# Side-chain choices in a minibinder against a bacterial oxidase-family protein

A site that combines exposed hydrophobic side chains with charged groups and open backbone poses two problems at once. A binder must cover the nonpolar surface closely, and it must supply partners for the polar groups from which it displaces water. The target here, a bacterial pyridoxamine 5'-phosphate oxidase N-terminal domain-containing protein, presented such a site to a helical minibinder of 65 residues.

Target sequence: MPRSRKQHSTLESWESRTRPARHSRPESTRLWRVFNMIDMSGQMKELVDTNHADGWTCTVGSADKDGQPQVSLKGSMMVFDSETLAYWERAKQTALENVAANPKVMVFYNNMSDRIRWRFWGTAEVHESGPIRDEVMSRTVEAELERDPDRLGVAVLVKVNKIAELAGTVLQER

Starting binder: MVKKVKEIVDEMVYLLENPQFSEEMEKRVRELIFLFLRYVGDISDKNAKEFRERIIKAFEKYLKR

In silico complex, binder last:
Amino acid sequence: MPRSRKQHSTLESWESRTRPARHSRPESTRLWRVFNMIDMSGQMKELVDTNHADGWTCTVGSADKDGQPQVSLKGSMMVFDSETLAYWERAKQTALENVAANPKVMVFYNNMSDRIRWRFWGTAEVHESGPIRDEVMSRTVEAELERDPDRLGVAVLVKVNKIAELAGTVLQER
Amino acid sequence: MVKKVKEIVDEMVYLLENPQFSEEMEKRVRELIFLFLRYVGDISDKNAKEFRERIIKAFEKYLKR
């Protein structure tokens, strides 16, 4: 007769299944990861990925090596994966110089209709060739690609380490 | 709003410091994390930082078990 599939009866003593170790049981590690990680896969992905079409074009803030700030609009902004933003950068010389000198960036999404104002802090990484560039280009909204008809741009990934509302309250941080 | 967030944090800290290690506890703590993240933006940065530190300390104890 096969064993019951009830988790509690066949897994009733999770202490007996979880041997002592330097770290806690797998379920406790799952809870910590939920609390102390970046995850943009839900509403953030839905809203950021449509920023250009919705009229809420994302803004990217950066600074050169001397701390001089600059701001640009990047409607190609997307949630590349749960921890990473990406955008298509068609002004390659400027983007390469800024990232090489200072990779710290902040992405701002301001949806005035839903009153959602998010700031994403992260470290930028430029992909001038290869499969990551190809993927970002293929996922870039048509309206932004049309501004780079020769496809001479590069992909910029932003590995996010902090997300907060405009008012300063931290929503996620690692 | 601070009172609501405090109640969320109080329950989360209690569960983490007195764990029963069950699917029901994990589900409840996930819900409390979601609620904290949803509402923490409505309180001051000082209160948000203080509550986050309480949760982190509770997790430190929980993870050592």

At the start, the binder's second and third helices covered a helical patch formed by target Leu31, Trp32, Val34 and Phe35. Target Arg30 bordered this patch, and the third helix also reached the loop around target Thr169.

All structures and binding effects were computed rather than measured, and may be mistaken. Each mutant was compared with the reference, meaning the best design up to that point. Mutations always refer to the binder.

## 1. Phe36Tyr

The predicted effect of Phe36Tyr was positive. Either ring, projecting from the second helix, lay against target Phe35, and the added hydroxyl made no evident hydrogen bond to the target. Elsewhere, binder Arg30 gained contact with target Val34, and binder Leu37 with target Met37 and Gln172, so the benefit may have come from better seating of the helix. This mutant became the reference.

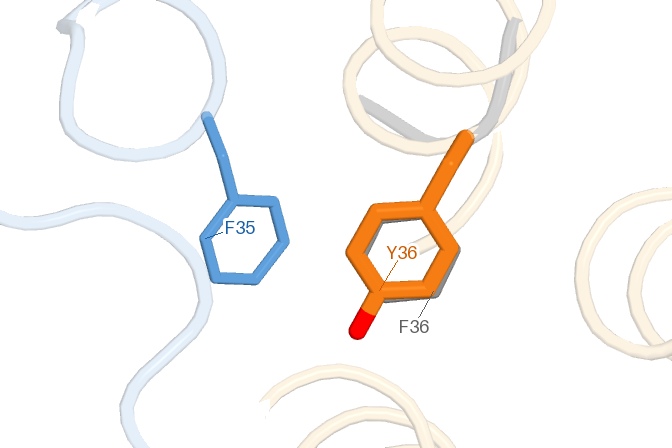
Phe36Tyr beside target Phe35, with the old side chain in gray, the new one in orange and the target in blue. The close-ups each come from a single predicted structure, whose polar contacts are dashed; the discussion ignores those that don't recur across predictions.

## 2. Arg30Ala/Arg65Glu

Arg30Ala/Arg65Glu was predicted to bind far more weakly. Binder Arg30 had rested on target Val34, although near the like charge of target Arg30, while the terminal binder Arg65 had only grazed target Arg25. The mutant could not be placed reliably on the target. Lost packing at position 30 was one possible cause, but the two mutations could not be judged separately.

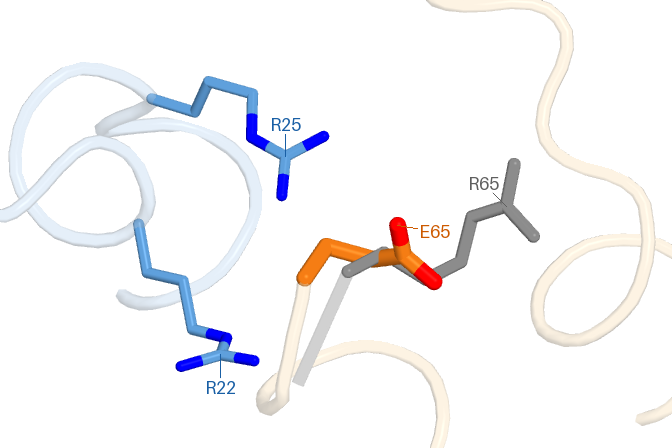
Arg65Glu superimposed on the reference pose, near target Arg22 and Arg25.

## 3. Leu37Asn/Arg52Glu

Leu37Asn/Arg52Glu underperformed badly in silico. Binder Leu37 had contacted target Met37 and Gln172. Binder Arg52, in the third helix, had lain against target Phe35 and Val170 and hydrogen-bonded to the backbone of target Leu171. No dependable complex emerged, and either mutation could have been responsible: asparagine gives up hydrophobic surface, and glutamate cannot donate a hydrogen bond to a carbonyl.

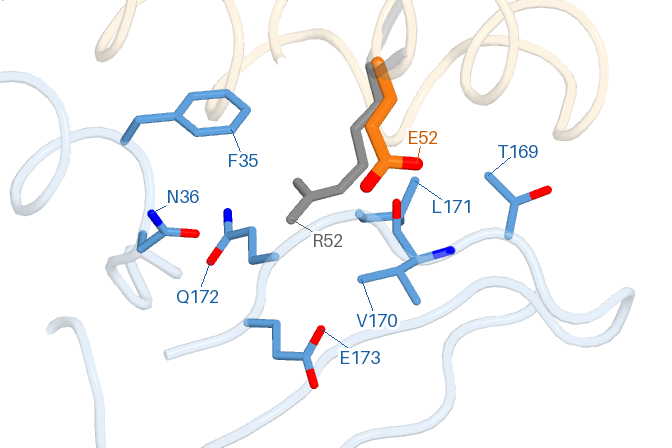
Arg52Glu superimposed on the reference pose, among target Phe35, Asn36, Val170 and Leu171.

## 4. Asp42Ser

Asp42Ser was expected to help. The aspartate, at the end of the second helix, had hydrogen-bonded to target Gln43, whereas serine only brushed that residue. The contacts therefore did not explain the gain, though a neutral side chain may have cost less to desolvate than a carboxylate. Ser42 joined Tyr36 in the reference.

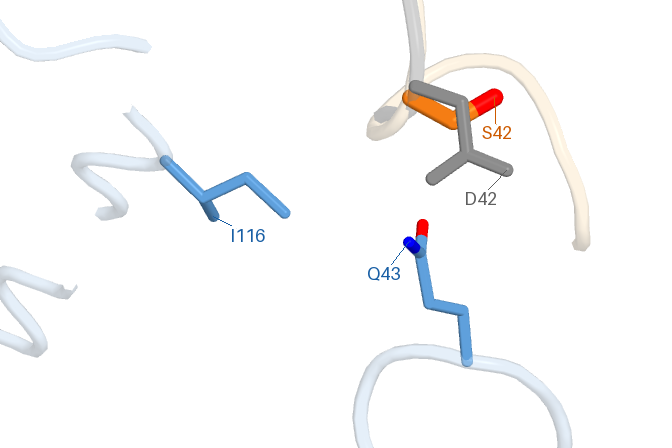
Asp42Ser with target Gln43 and Ile116.

## 5. Gly41Tyr

Gly41Tyr had a strongly negative predicted effect. The glycine, late in the second helix, had formed a backbone hydrogen bond with target Trp118. Tyrosine touched the same tryptophan but lost that bond. Having no side chain, glycine probably allowed a close backbone approach for which aromatic contact was a poor substitute.

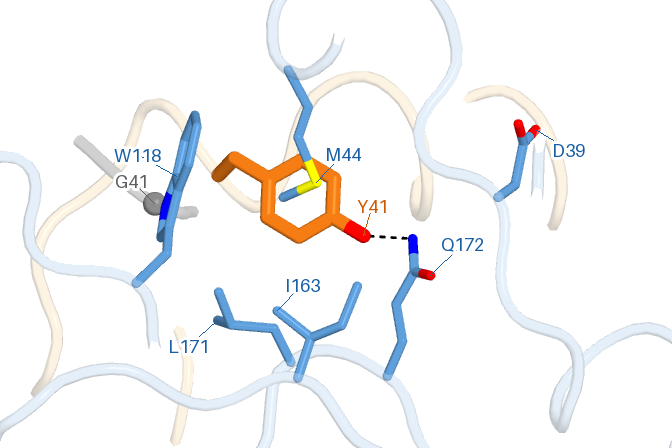
Gly41Tyr with target Trp118 and neighbors including Asp39, Met44 and Leu171.

## 6. Val29Ser/Leu37Phe

Val29Ser/Leu37Phe was expected to hurt severely. In the reference, these second-helix positions had met target Leu31 and target Met37 and Gln172, respectively, with the backbone of binder Leu37 also bonding to target Gln172. The mutant's binding geometry was uncertain. Serine may have left target Leu31 poorly covered, or phenylalanine may have crowded its neighbors.

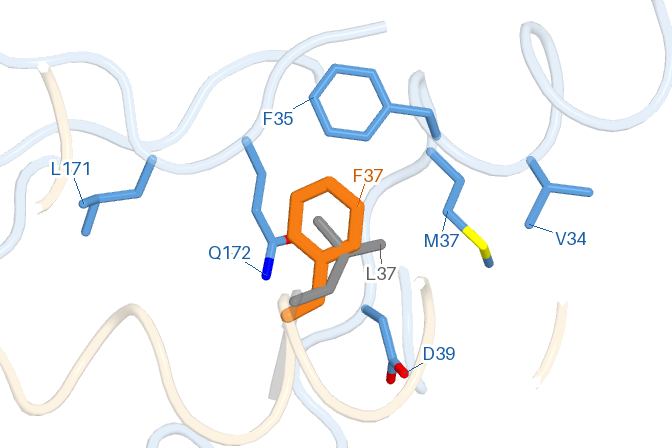
Leu37Phe overlaid on the reference pose, near target Met37, Asp39 and Gln172.

## 7. Arg52Phe

Much weaker binding was predicted for Arg52Phe, and the model settled on no convincing pose. A phenyl ring could in principle replace arginine's packing against target Phe35 and Val170, but not its hydrogen bond to the backbone of target Leu171. This single mutation suggested that hydrophobic bulk alone was insufficient here.

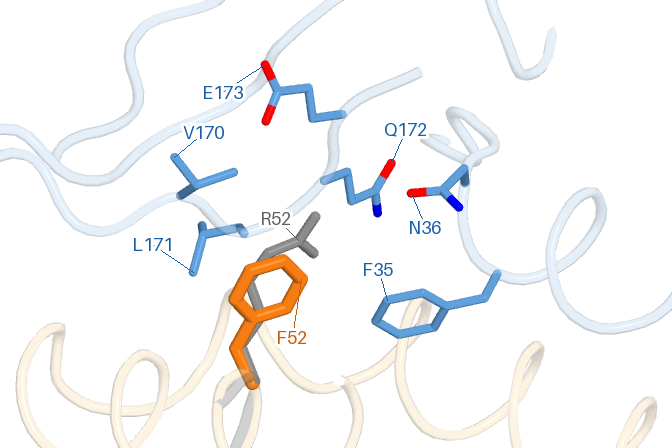
Arg52Phe overlaid on the reference pose, with target Phe35, Val170 and Leu171.

## 8. Gly41Leu

Gly41Leu underperformed by a wide margin in silico. The backbone bond to target Trp118 disappeared, and leucine found no lasting partner. The binder also moved, separating its Arg52 from target Phe35 and its Leu63 from target Ser28. Since aromatic and aliphatic replacements had both fared poorly, lack of room at position 41 was the likely explanation.

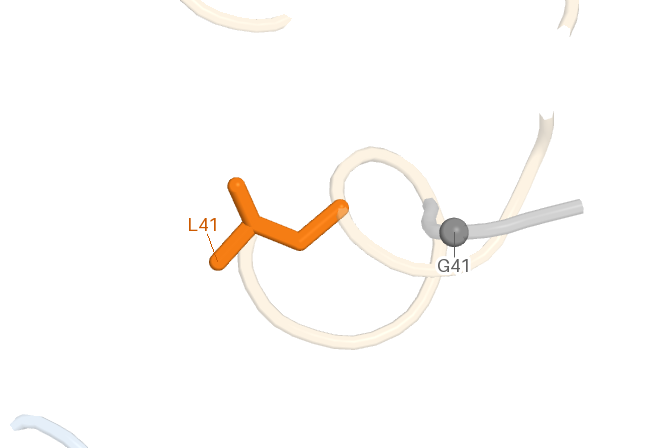
Gly41Leu with the earlier binder overlaid on the new pose and no target residue near enough to draw.

## 9. Val29Leu

The predicted effect of Val29Leu was large and negative. Valine had sat against target Leu31, and with leucine no trustworthy complex was obtained. The mutation preserved hydrophobicity but added a carbon and moved the branch point outward, which suggested that this contact depended on size and shape.

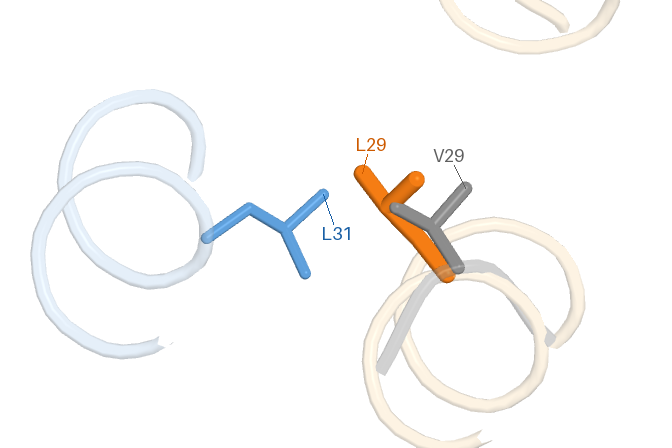
Val29Leu superimposed on the reference pose beside target Leu31.

## 10. Arg38Lys

Arg38Lys left predicted binding about the same. The second-helix arginine had formed a salt bridge with target Asp39 and a hydrogen bond with target Ser41, while lysine merely skimmed that region. The pose shifted, and binder Asp45 lost a backbone bond to target Thr169. These polar contacts apparently contributed little net benefit, perhaps because water competed for them. The reference kept Arg38.

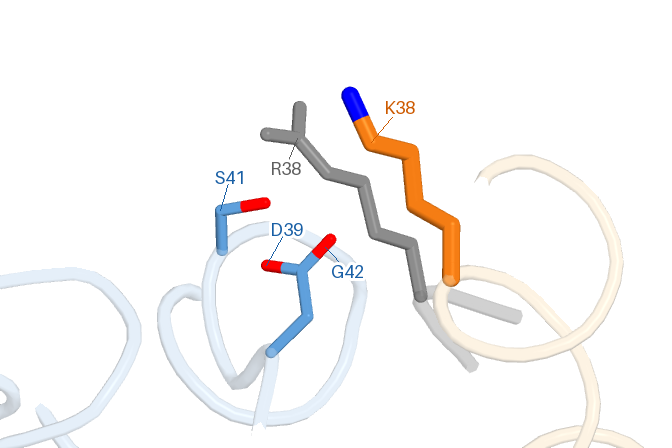
Arg38Lys with target Asp39, Ser41 and Gly42.

## 11. Glu26His

Glu26His was predicted to bind much more weakly. The glutamate, early in the second helix, had paired with target Arg30 and leaned on target Leu31. The mutant gave no reliable structure to inspect, but a mostly neutral imidazole would be unlikely to reproduce either the charge or the flexible reach of glutamate.

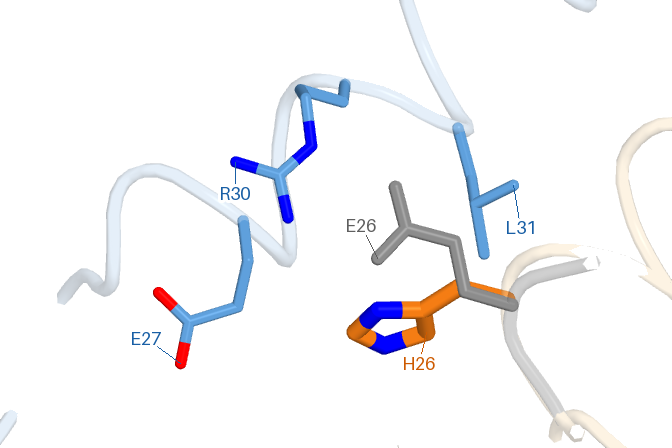
Glu26His overlaid on the reference pose, with target Glu27, Arg30 and Leu31.

## 12. Leu63Ile

Leu63Ile outperformed the reference in silico. Near the end of the third helix, leucine had touched target Ser28, Thr29 and Trp32. Isoleucine kept target Trp32 and exchanged the two small polar partners for target Trp14, plausibly a better environment for an aliphatic group. Ile63 was carried forward.

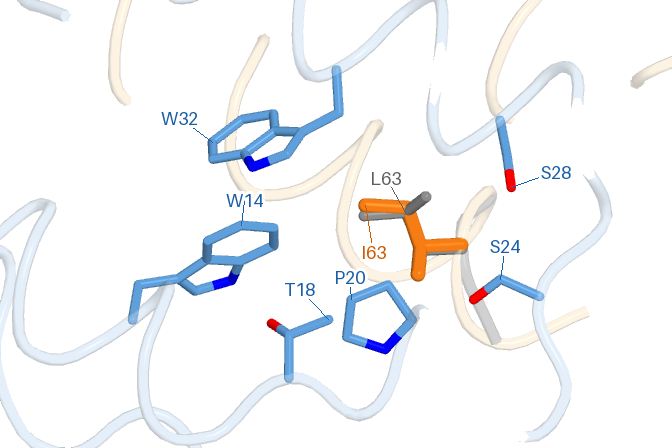
Leu63Ile with target Trp14, Ser28 and Trp32 among the surrounding residues.

## 13. Arg30Glu/Ile63Leu

The predicted effect of Arg30Glu/Ile63Leu was roughly neutral. Binder position 30 traded contact with target Val34 for a salt bridge to target Arg30, and binder Leu63 returned to its former partners. Because the second mutation undid an earlier gain, a favorable glutamate may have offset it, although Arg30Glu was not tested alone. The reference was unchanged.

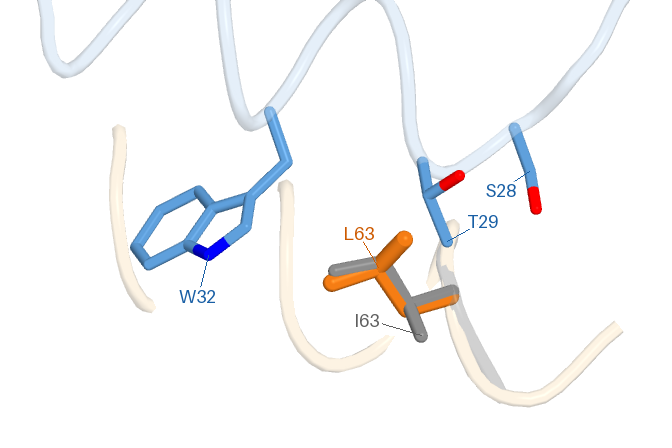
Ile63Leu with target Ser28, Thr29 and Trp32.

## 14. Arg52Met

Arg52Met was expected to hurt greatly, and its placement on the target was unresolved. Methionine resembles the flexible stem of arginine, which had lain along target Phe35 and Val170, but cannot supply its hydrogen bond to the backbone of target Leu171. Together with Arg52Phe, this pointed to a need for the guanidinium group, through its charge or its hydrogen bonding.

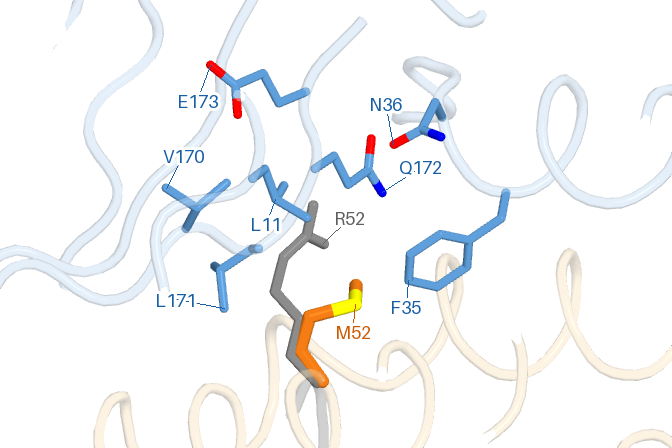
Arg52Met superimposed on the reference pose, near target Phe35, Val170 and Leu171.

## 15. Arg30Lys/Phe59Ile

Arg30Lys/Phe59Ile strongly underperformed in silico. Lysine still met target Val34, close to the like charge of target Arg30, and isoleucine in the third helix still met target Leu31, Trp32 and Phe35. The binder nevertheless shifted: its Glu26 and Val29 left target Leu31, and its Asp45 stopped packing against target Glu165. The smaller isoleucine may have filled the patch poorly, but a contribution from lysine could not be excluded.

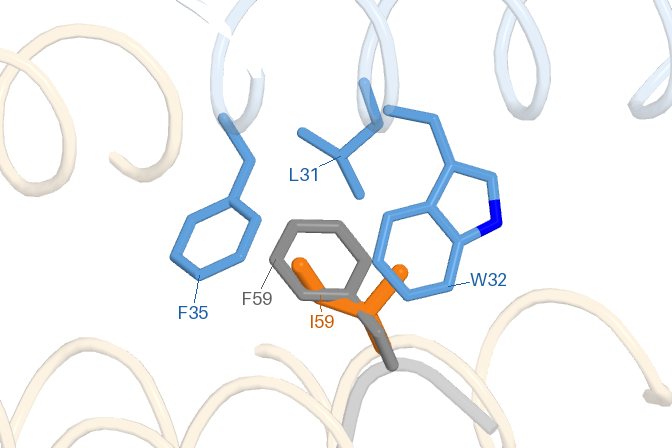
Phe59Ile with target Leu31, Trp32 and Phe35.

## 16. Glu26Asp/Arg52Val

For Glu26Asp/Arg52Val the predicted effect was sharply negative, and no credible pose was found. Aspartate kept the charge of binder Glu26 but shortened its reach toward target Arg30 and Leu31. Valine removed both the length and the guanidinium of binder Arg52. Earlier results made the latter a sufficient explanation, so little could be concluded about aspartate.

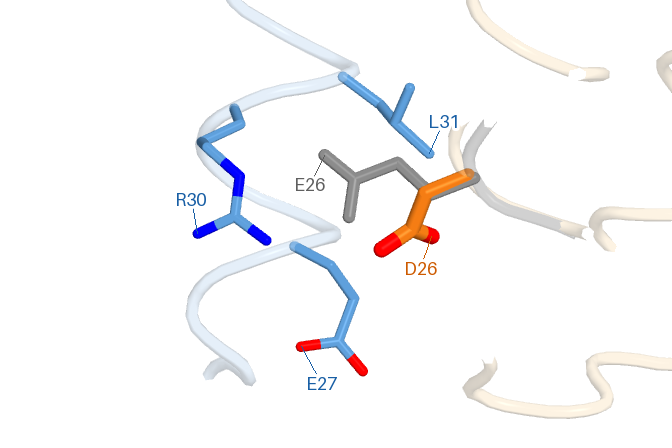
Glu26Asp overlaid on the reference pose, with target Glu27, Arg30 and Leu31.

## 17. Phe21Met/Ala48Met

Phe21Met/Ala48Met was predicted to bind more weakly. In the third helix, Met48 reached target Glu165, Thr169 and Leu171, where alanine had made only glancing contact. However, Met21 in the binder loop lost the phenyl ring's contacts with target Arg25 and Glu27, and binder Lys49 left target Thr169. The new packing apparently did not repay these losses, though neither mutation was isolated.

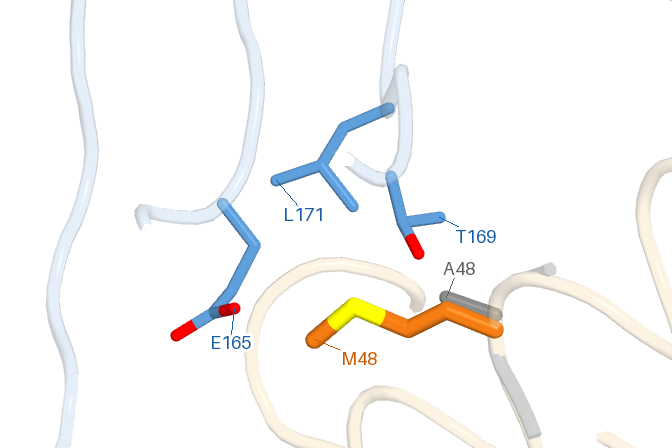
Ala48Met with target Glu165, Thr169 and Leu171.

## 18. Arg30Glu/Asp45Ser

Arg30Glu/Asp45Ser was predicted to bind more tightly. Binder Glu30 again formed a salt bridge with target Arg30. Early in the third helix, Asp45 had placed a negative charge beside target Glu165, whereas serine hydrogen-bonded to both target Glu165 and Thr169.

Elsewhere, binder Ile56 gained contact with target Trp32, binder Lys49 lost target Thr169, and binder Glu26 approached the like charge of target Glu27. Better charge matching at the mutated positions probably accounted for the net gain, but the share of each was unknown. Both mutations entered the reference.

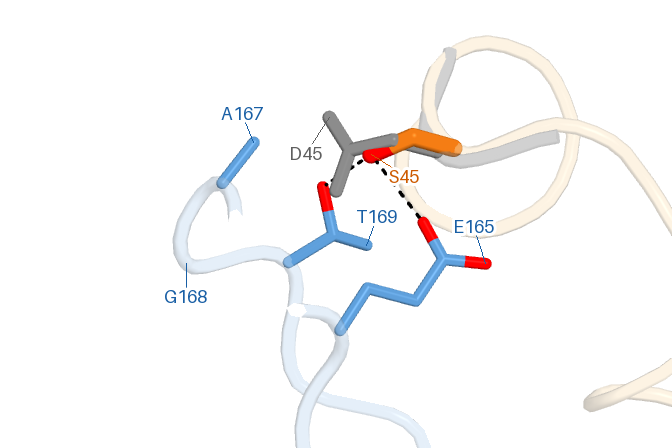
Asp45Ser with target Glu165, Ala167, Gly168 and Thr169.

## 19. Ser45Gln

Ser45Gln performed about as well as the reference in silico. Glutamine lay against target Glu165, Ala167 and Thr169 and hydrogen-bonded to the threonine, giving up serine's bonds to the glutamate. The position thus seemed to accept neutral polar side chains of different lengths. Ser45 was retained.

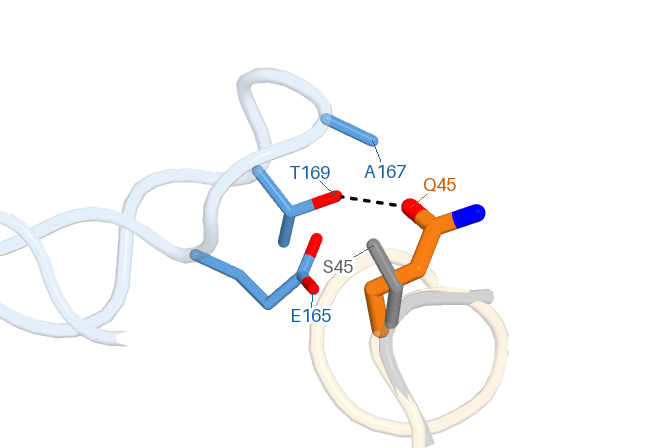
Ser45Gln with target Glu165, Ala167 and Thr169.

## The resulting design and the target's preferences

The best design was mutant 18, which carried Arg30Glu/Phe36Tyr/Asp42Ser/Asp45Ser/Leu63Ile. It far outperformed the starting binder in silico, and its interface was modelled with confidence.

Final binder: MVKKVKEIVDEMVYLLENPQFSEEMEKRVEELIFLYLRYVGSISSKNAKEFRERIIKAFEKYIKR

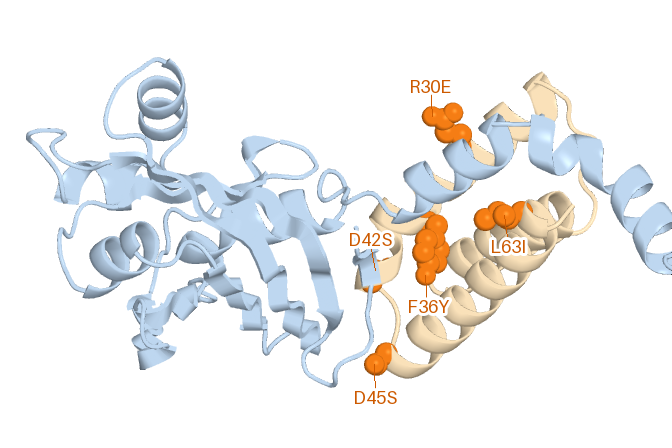
The final complex, with the target in pale blue, the binder in pale orange and the side chains that differ from the start as orange spheres.

The predictions favored a closely fitted hydrophobic face over target Leu31, Trp32, Val34 and Phe35. Binder Val29, Ile33, Phe34, Tyr36, Ile55, Ile56, Phe59, Tyr62 and Ile63 supplied it. Small differences mattered, with valine preferred to leucine at 29, tyrosine to phenylalanine at 36, and isoleucine to leucine at 63.

Around that face, they favored a binder with glycine at 41 to approach target Trp118, arginine at 52 beside target Phe35 and Val170, and glutamate at 26 next to target Leu31. Serine was preferred to aspartate at 42. Glutamate at 30, facing target Arg30, was favored in combination with a neutral polar residue at 45, facing target Glu165, while position 38 accepted either arginine or lysine. The changes that the predictions most clearly argued against were adding bulk at 41, lengthening Val29, exchanging Glu26 for histidine, and replacing Arg52 with a purely hydrophobic side chain.